# Nanobody mutations at the surface of an IclR-type domain protein

The target was an HTH iclR-type domain-containing protein from Oceanibaculum pacificum, of which the sequence used may represent a single domain. The site lay near its N-terminal end, on helical segments and adjoining loops that mix nonpolar and charged side chains. All structures and binding effects described here were estimated by computation and would have to be confirmed by experiment.

Target sequence: MVFHRAMSNALIPTLRAILTDLATERRTIPYLELALAAGMTPPHTIHRLTEALEQMIREDHAANRPLLAALATRKAGDMPGRGFFLLLAELGRYDGSPDGADAARHHAALLHEAFDHWGKP

Starting nanobody (VHH, 119 residues): QVKLQESGGGLVQPGGSLRLSCASSVPRMRLYTMGWYRQAPGKQRELVAGIVGFGPPTYADSVKGRFTISRDDAKNTVFLQMNSLTTEDTAVYYCNAKRIYSRGGDDYWGQGTQVTVSS

Residues are numbered sequentially along each chain, without an antibody numbering scheme. Every mutation was made in the binder, and every mutant was built on and compared with the running best. This was initially the starting nanobody, for which no binding pose could be modelled with confidence.

## The three CDR loops

The sequence containing Ile100→Phe was predicted to bind the target more loosely than the running best. This CDR3 mutation exchanged a branched aliphatic side chain for a larger aromatic one. Neither form had a reliable pose, so no contact could account for the difference.

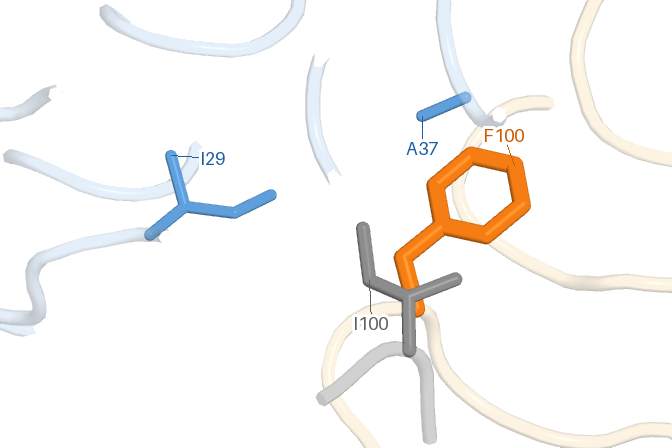
Ile100→Phe with target Ile29 and Ala37; in the close-ups, the old side chain is gray, the new one orange and the target's residues blue. These views use one predicted model apiece and draw its polar contacts as dashes; the text counts only contacts that most of the models share.

The Phe54→Ile + Arg99→Pro + Ile100→Gln variant underperformed the running best in predicted binding. It gave up an aromatic ring in CDR2, while CDR3 lost a positive charge and gained a backbone constraint and a polar amide. Its placement remained uncertain, leaving the cause unresolved.

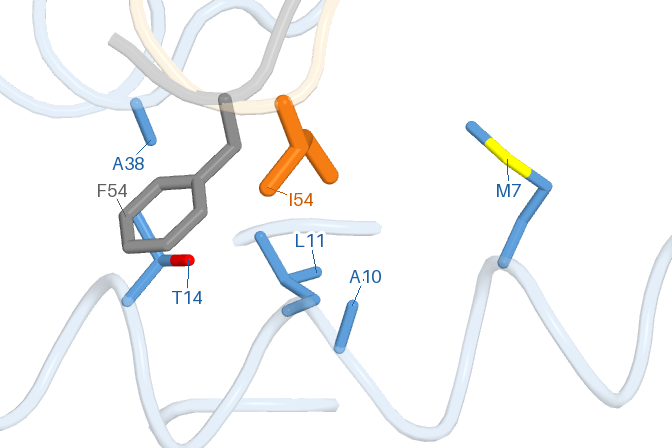
Phe54→Ile with target Met7, Ala10, Leu11, Thr14 and Ala38, the old binder laid onto the new pose.

Following Leu31→Tyr + Tyr101→Ser + Arg103→Gln, the target was expected to be bound worse than by the running best. CDR1 acquired an aromatic ring, and CDR3 traded a ring and a charge for smaller polar groups. There were no dependable contacts to interpret.

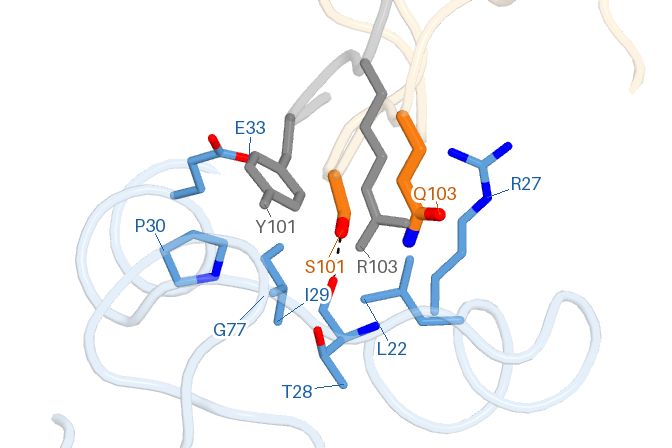
Tyr101→Ser and Arg103→Gln with target residues including Leu22, Arg27, Ile29 and Glu33.

Consider Arg28→Tyr + Gly53→Leu + Tyr101→Lys. Relative to the running best, the computed affinity of this binder was lowered. The mutations removed a positive charge from CDR1, added bulk to CDR2 and placed a new charge in CDR3, without producing a credible binding arrangement.

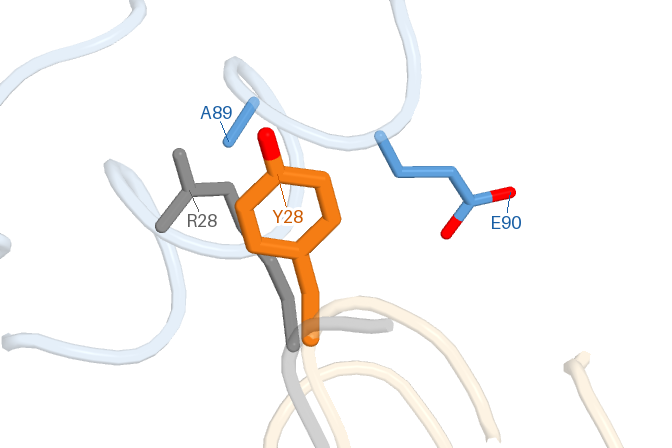
Arg28→Tyr with target Ala89 and Glu90, the old binder laid onto the new pose.

In variant Phe54→Leu + Arg103→Lys + Asp106→Thr, predicted affinity decreased relative to the running best. Position 54 in CDR2 stayed hydrophobic and position 103 stayed positive, while CDR3 lost an acidic group. The complex was again too uncertain to explain the result.

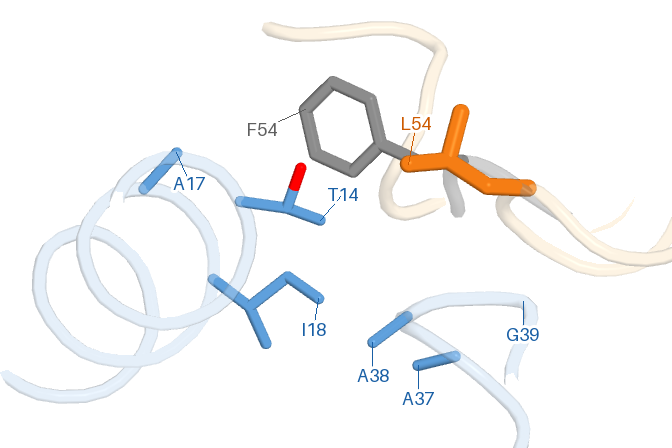
Phe54→Leu with target Thr14, Ala17, Ile18, Ala37, Ala38 and Gly39.

The sequence containing Val52→Ile + Gly55→Ala + Asp106→Glu bound the target more loosely, according to the prediction. Each mutation added a single carbon, at positions 52 and 55 in CDR2 and 106 in CDR3. These conservative changes left the pose undefined.

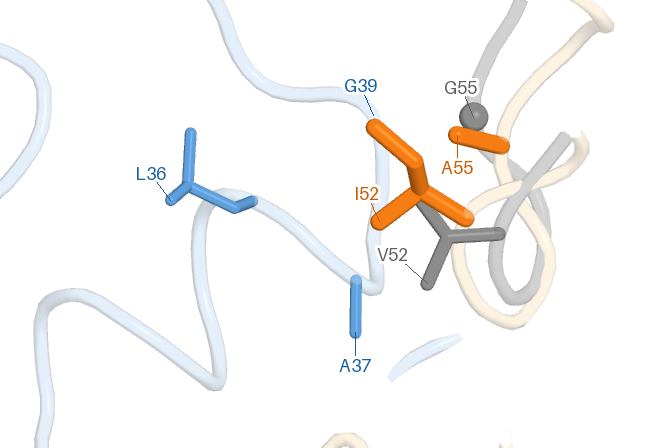
Gly55→Ala and Val52→Ile with target Leu36, Ala37 and Gly39.

Modelled binding of the Arg28→Asp + Tyr101→Arg + Arg103→Lys variant fell short of the running best. A charge was reversed in CDR1, and CDR3 became more positive. Without a trustworthy pose, the decline could not be traced to any particular charge pairing.

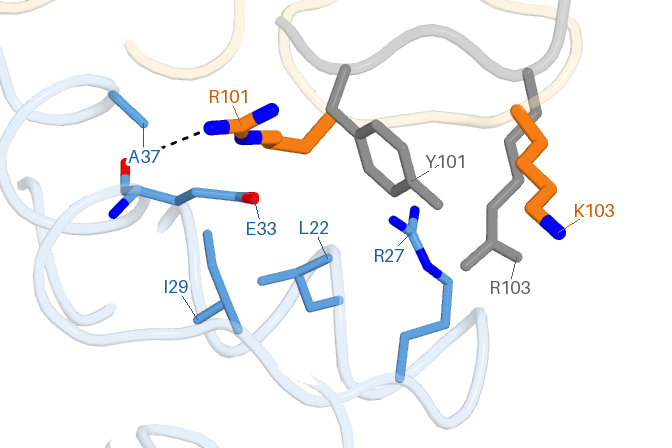
Tyr101→Arg and Arg103→Lys with target Leu22, Arg27, Ile29, Glu33 and Ala37, the old binder laid onto the new pose.

## CDR3 and the neighboring loops

Following Pro56→Asp + Thr58→Ser + Ile100→Leu, the target was predicted to be bound worse than by the running best. CDR2 lost a rigid proline and a methyl group and gained an acid, while the branch of the CDR3 side chain moved outward. No interface was resolved well enough to suggest a reason.

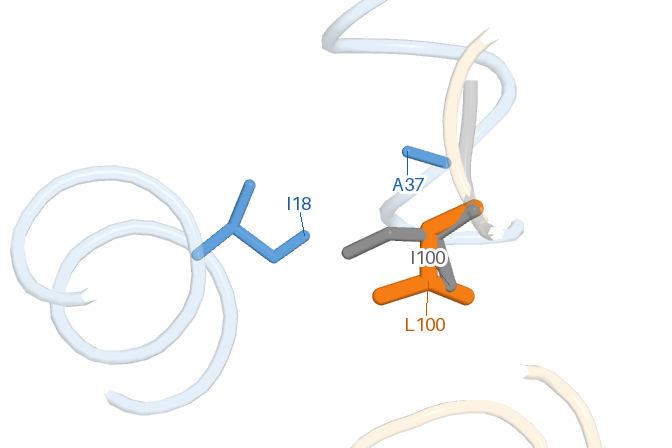
Ile100→Leu with target Ile18 and Ala37, the old binder laid onto the new pose.

Consider Ile100→Leu + Tyr101→Ala + Ser102→Asp, all in CDR3. Relative to the running best, predicted affinity was raised, and a defined pose emerged. Binder Leu100 lay against target Ile29 and Ala37. Ala101 also rested on target Ile29 and made backbone hydrogen bonds to target Arg27 and Glu33, whereas Asp102 only grazed target Arg27.

Removing the tyrosine ring may have let the CDR3 backbone approach the target. The mutations were not tested separately, however, and both leucine at 100 and a small serine at 101 had appeared in unsuccessful combinations. All three were carried forward in the new running best.

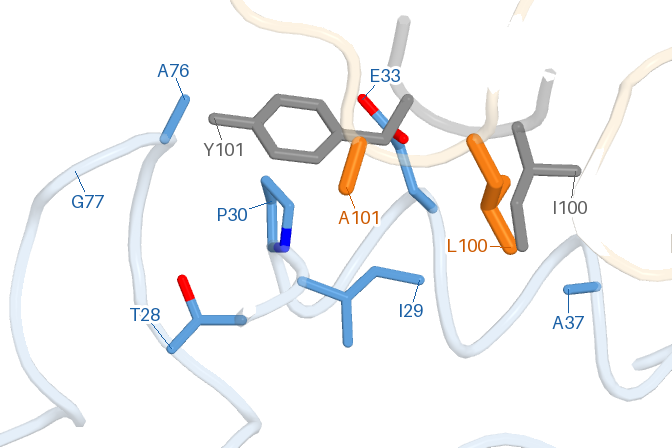
Tyr101→Ala and Ile100→Leu with target residues including Thr28, Ile29, Pro30, Glu33 and Ala37.

In variant Gly53→Ser, computed affinity decreased sharply relative to the running best. The CDR2 glycine had made only glancing contact with target Ala37, yet serine alone was enough to destabilize the predicted pose. Glycine has no side chain and permits unusual backbone angles, and either property might have been needed here.

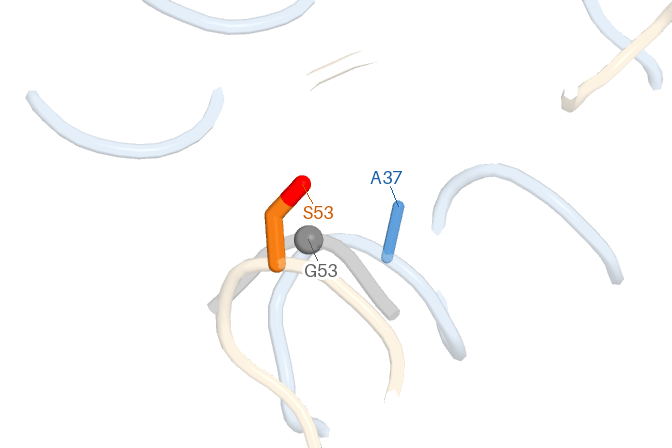
Gly53→Ser with target Ala37.

The sequence containing Arg99→Tyr + Leu100→Tyr + Asp102→Arg was predicted to bind the target far more loosely. In CDR3, Arg99 had formed a salt bridge with target Glu25 and leaned on target Arg27 despite their like charges. Leu100 had covered target Ile29 and Ala37, and Asp102 had brushed target Arg27. The mutant had no reliable pose. Loss of the salt bridge, crowding by the tyrosines and repulsion between binder Arg102 and target Arg27 were all plausible contributors.

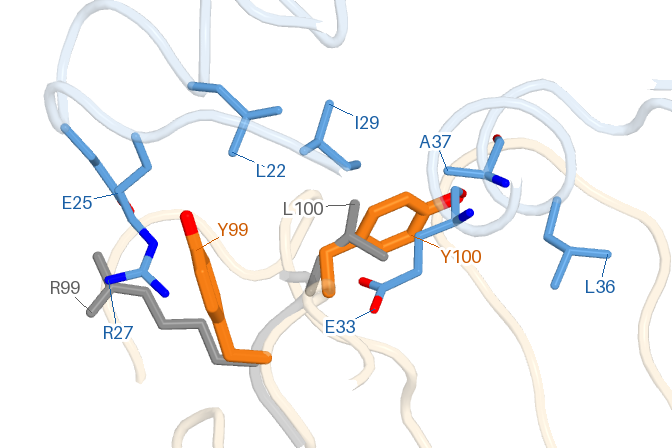
Leu100→Tyr and Arg99→Tyr with target residues including Glu25, Arg27, Ile29 and Ala37, the variant laid onto the earlier design's pose.

The Gly53→Leu variant greatly underperformed the running best in modelled binding. The light CDR2 contact with target Ala37 gave way to an undefined complex. Since a small polar residue and a larger hydrophobic one had each fared badly alone, the position probably depended on glycine's minimal size or backbone freedom.

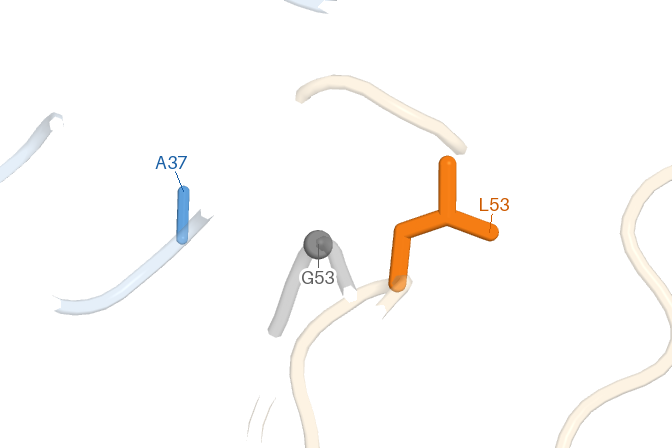
Gly53→Leu with target Ala37, the variant laid onto the earlier design's pose.

Following Arg28→His + Leu100→Asp + Ala101→Val, the target was expected to be bound much worse than by the running best. Arg28 in CDR1 had lain along target Asp21 and Thr24, forming a salt bridge with the former and a hydrogen bond with the latter. Histidine is shorter and mostly neutral. In CDR3, aspartate replaced a leucine that had faced nonpolar target Ile29 and Ala37, and valine added bulk where the backbone had bonded to target Arg27 and Glu33. Any of these changes could have caused the accompanying loss of a defined pose.

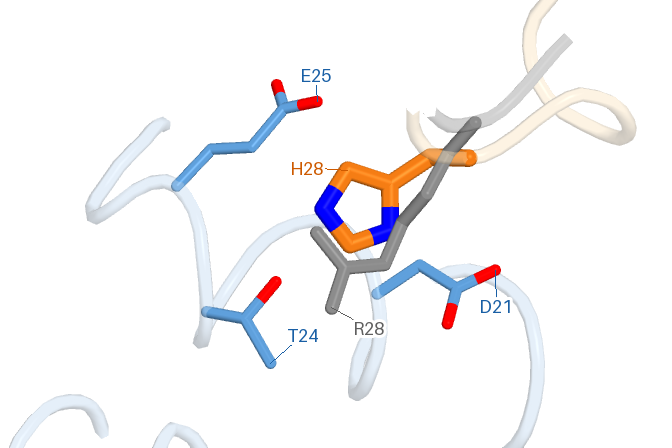
Arg28→His with target Asp21, Thr24 and Glu25.

## CDR1 and CDR2

Consider Met29→Leu. Relative to the running best, the predicted affinity of this binder was greatly raised, although neither residue at this CDR1 position touched the target consistently. Neighboring Arg28 gained contact with target Glu25 and lost its salt bridge to target Asp21, and binder Ala101 lost its backbone hydrogen bond to target Arg27.

These shifts did not by themselves explain so large a gain. The effect was presumably indirect, perhaps because the less flexible leucine helped set the shape of CDR1. Leu29 was retained in the new running best.

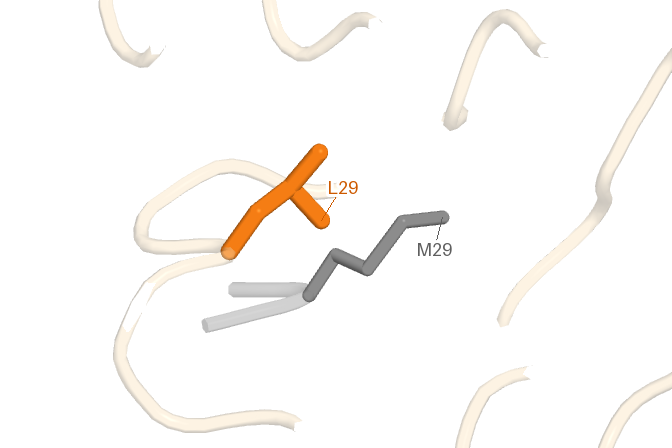
Met29→Leu, with no target residue close enough to be drawn.

In variant Gly53→Thr + Phe54→Ser + Arg103→Phe, predicted affinity decreased steeply relative to the running best. In CDR2, Gly53 had skimmed target Ala37, while Phe54 had packed against target Thr14 and Ile18 and formed a main-chain hydrogen bond with the backbone of Ala37. Arg103 in CDR3 had rested on target Ala76. The mutant could not be placed reliably. Serine offers little of the ring's nonpolar surface, but the earlier single mutants suggested that replacing Gly53 could have been sufficient.

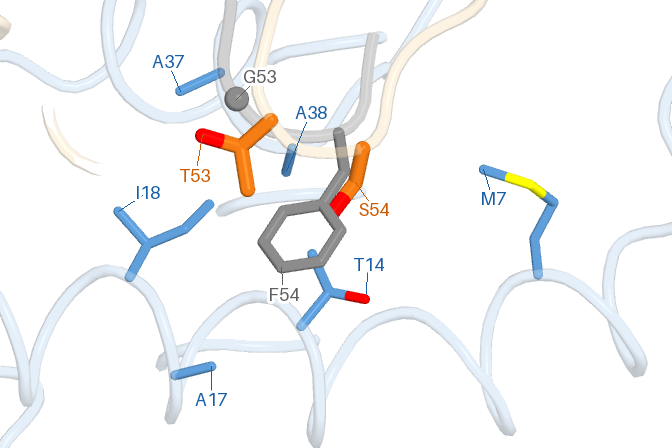
Phe54→Ser and Gly53→Thr with target residues including Thr14, Ala17, Ile18, Ala37 and Ala38.

The sequence containing Gly55→Ala + Pro56→Ser + Leu100→Ile was computed to bind the target more tightly. In CDR2, Ala55 touched target Leu36, Ala37 and Gly39 as lightly as glycine had, and position 56 still had no persistent contact. In CDR3, the restored Ile100 kept the backbone hydrogen bond to target Arg27 that Leu100 had been making in the running best.

The new contact arose elsewhere, between Leu31 in CDR1 and target Glu25. This suggested a subtle reseating of the binder, which could not be assigned to one mutation. All three were carried forward as the new running best.

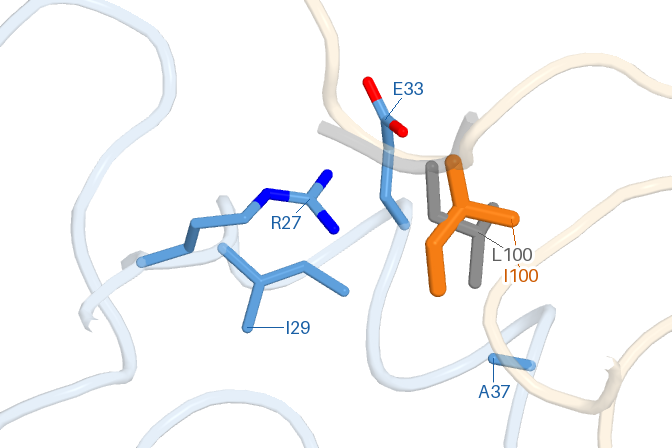
Leu100→Ile with target Arg27, Ile29, Glu33 and Ala37.

## CDR1 and the target's acidic residues

Predicted binding of the Arg30→Phe + Ser56→Ala + Ala101→Lys variant lagged far behind the running best. Arg30 in CDR1 had formed a salt bridge with target Asp21, which phenylalanine cannot reproduce. Ala101 in CDR3 had sat against target Ile29 with a backbone hydrogen bond to target Glu33, where a long lysine may have fitted poorly. Ser56 in CDR2 had made no lasting contact. The pose became uncertain, and the individual effects could not be separated.

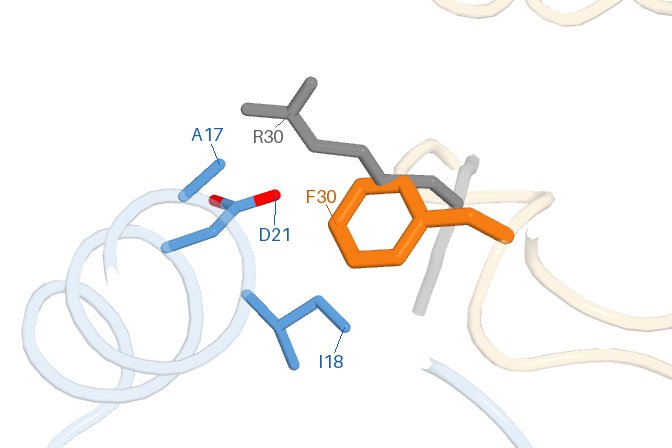
Arg30→Phe with target Ala17, Ile18 and Asp21.

Following Arg28→Gln + Ala55→Val + Ser56→Asp, the target was predicted to be bound far worse than by the running best. Arg28 had stretched across target Asp21, Thr24 and Glu25, pairing its charge with Glu25. In CDR2, valine enlarged a residue at the edge of target Leu36, Ala37 and Gly39, and aspartate replaced a serine with no regular partner. No dependable pose remained. Making the binder less positive may have weakened its attraction to this acidic site, although crowding at position 55 was also possible.

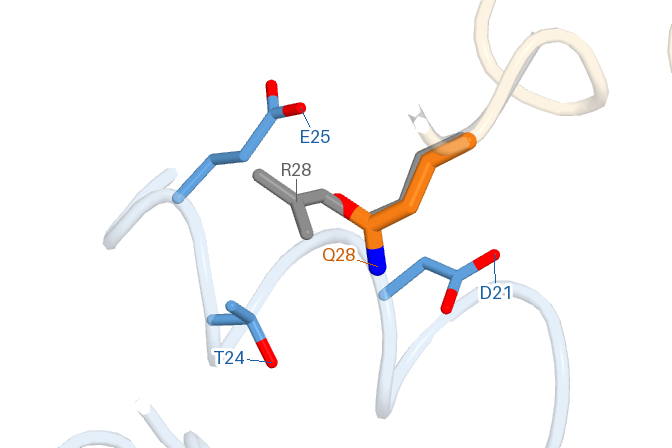
Arg28→Gln with target Asp21, Thr24 and Glu25, the variant laid onto the earlier design's pose.

Consider Arg28→Asn + Ile100→Leu + Ala101→Phe. Relative to the running best, modelled affinity was greatly lowered, although a pose persisted. In CDR1, Asn28 offered only a hydrogen bond to target Glu25 in place of the arginine's salt bridge and packing. In CDR3, position 100 lost its backbone bond to target Arg27 and merely brushed target Ile29, Glu33 and Ala37. Phe101 lay against target Leu22 and Arg27, giving up the alanine's contacts with Ile29 and Glu33.

The unchanged binder Arg99 also lost its salt bridge to target Glu25 and its packing on Arg27. The bulky ring may have displaced CDR3, but its effect was not isolated from that of losing Arg28.

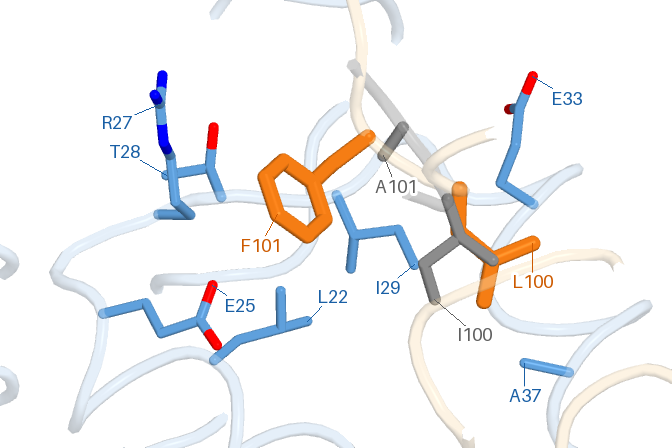
Ala101→Phe and Ile100→Leu with target residues including Leu22, Glu25, Arg27, Ile29 and Glu33.

## The overall best design and the target's preferences

The overall best design carried Met29→Leu + Gly55→Ala + Pro56→Ser + Tyr101→Ala + Ser102→Asp, with position 100 back at its original isoleucine. It was predicted to bind far better than the starting nanobody, and its interface was modelled with confidence.

Final sequence: QVKLQESGGGLVQPGGSLRLSCASSVPRLRLYTMGWYRQAPGKQRELVAGIVGFASPTYADSVKGRFTISRDDAKNTVFLQMNSLTTEDTAVYYCNAKRIADRGGDDYWGQGTQVTVSS

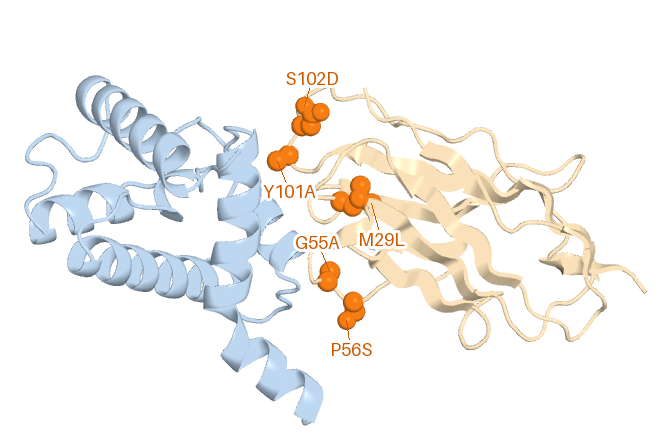
The whole final complex, with the target in pale blue, the binder in pale orange and the side chains that differ from the start as orange spheres.

The predictions favored long, positive side chains facing the target's acidic helix, with binder Arg28 and Arg99 paired with target Glu25 and binder Arg30 with target Asp21. They also favored nonpolar packing, with binder Leu31 against target Asp21, Leu22 and Glu25, and the binder Phe54 ring over target Thr14, Ala17, Ile18 and Ala38 while its backbone bonded to that of Ala37. In CDR3, they favored aliphatic Ile100 and small Ala101, whose backbones reached target Arg27 and Glu33, respectively, with Ala101 resting on target Ile29. These preferences rested on modelled contacts and combined mutations.

Single mutations gave the clearest evidence, favoring glycine at binder position 53 and leucine over methionine at 29, although neither had much direct contact with the target. The predictions argued against adding a side chain at 53 and, less certainly, against removing the interface arginines or the Phe54 ring, placing an aromatic or charged residue at 100, or enlarging Ala101.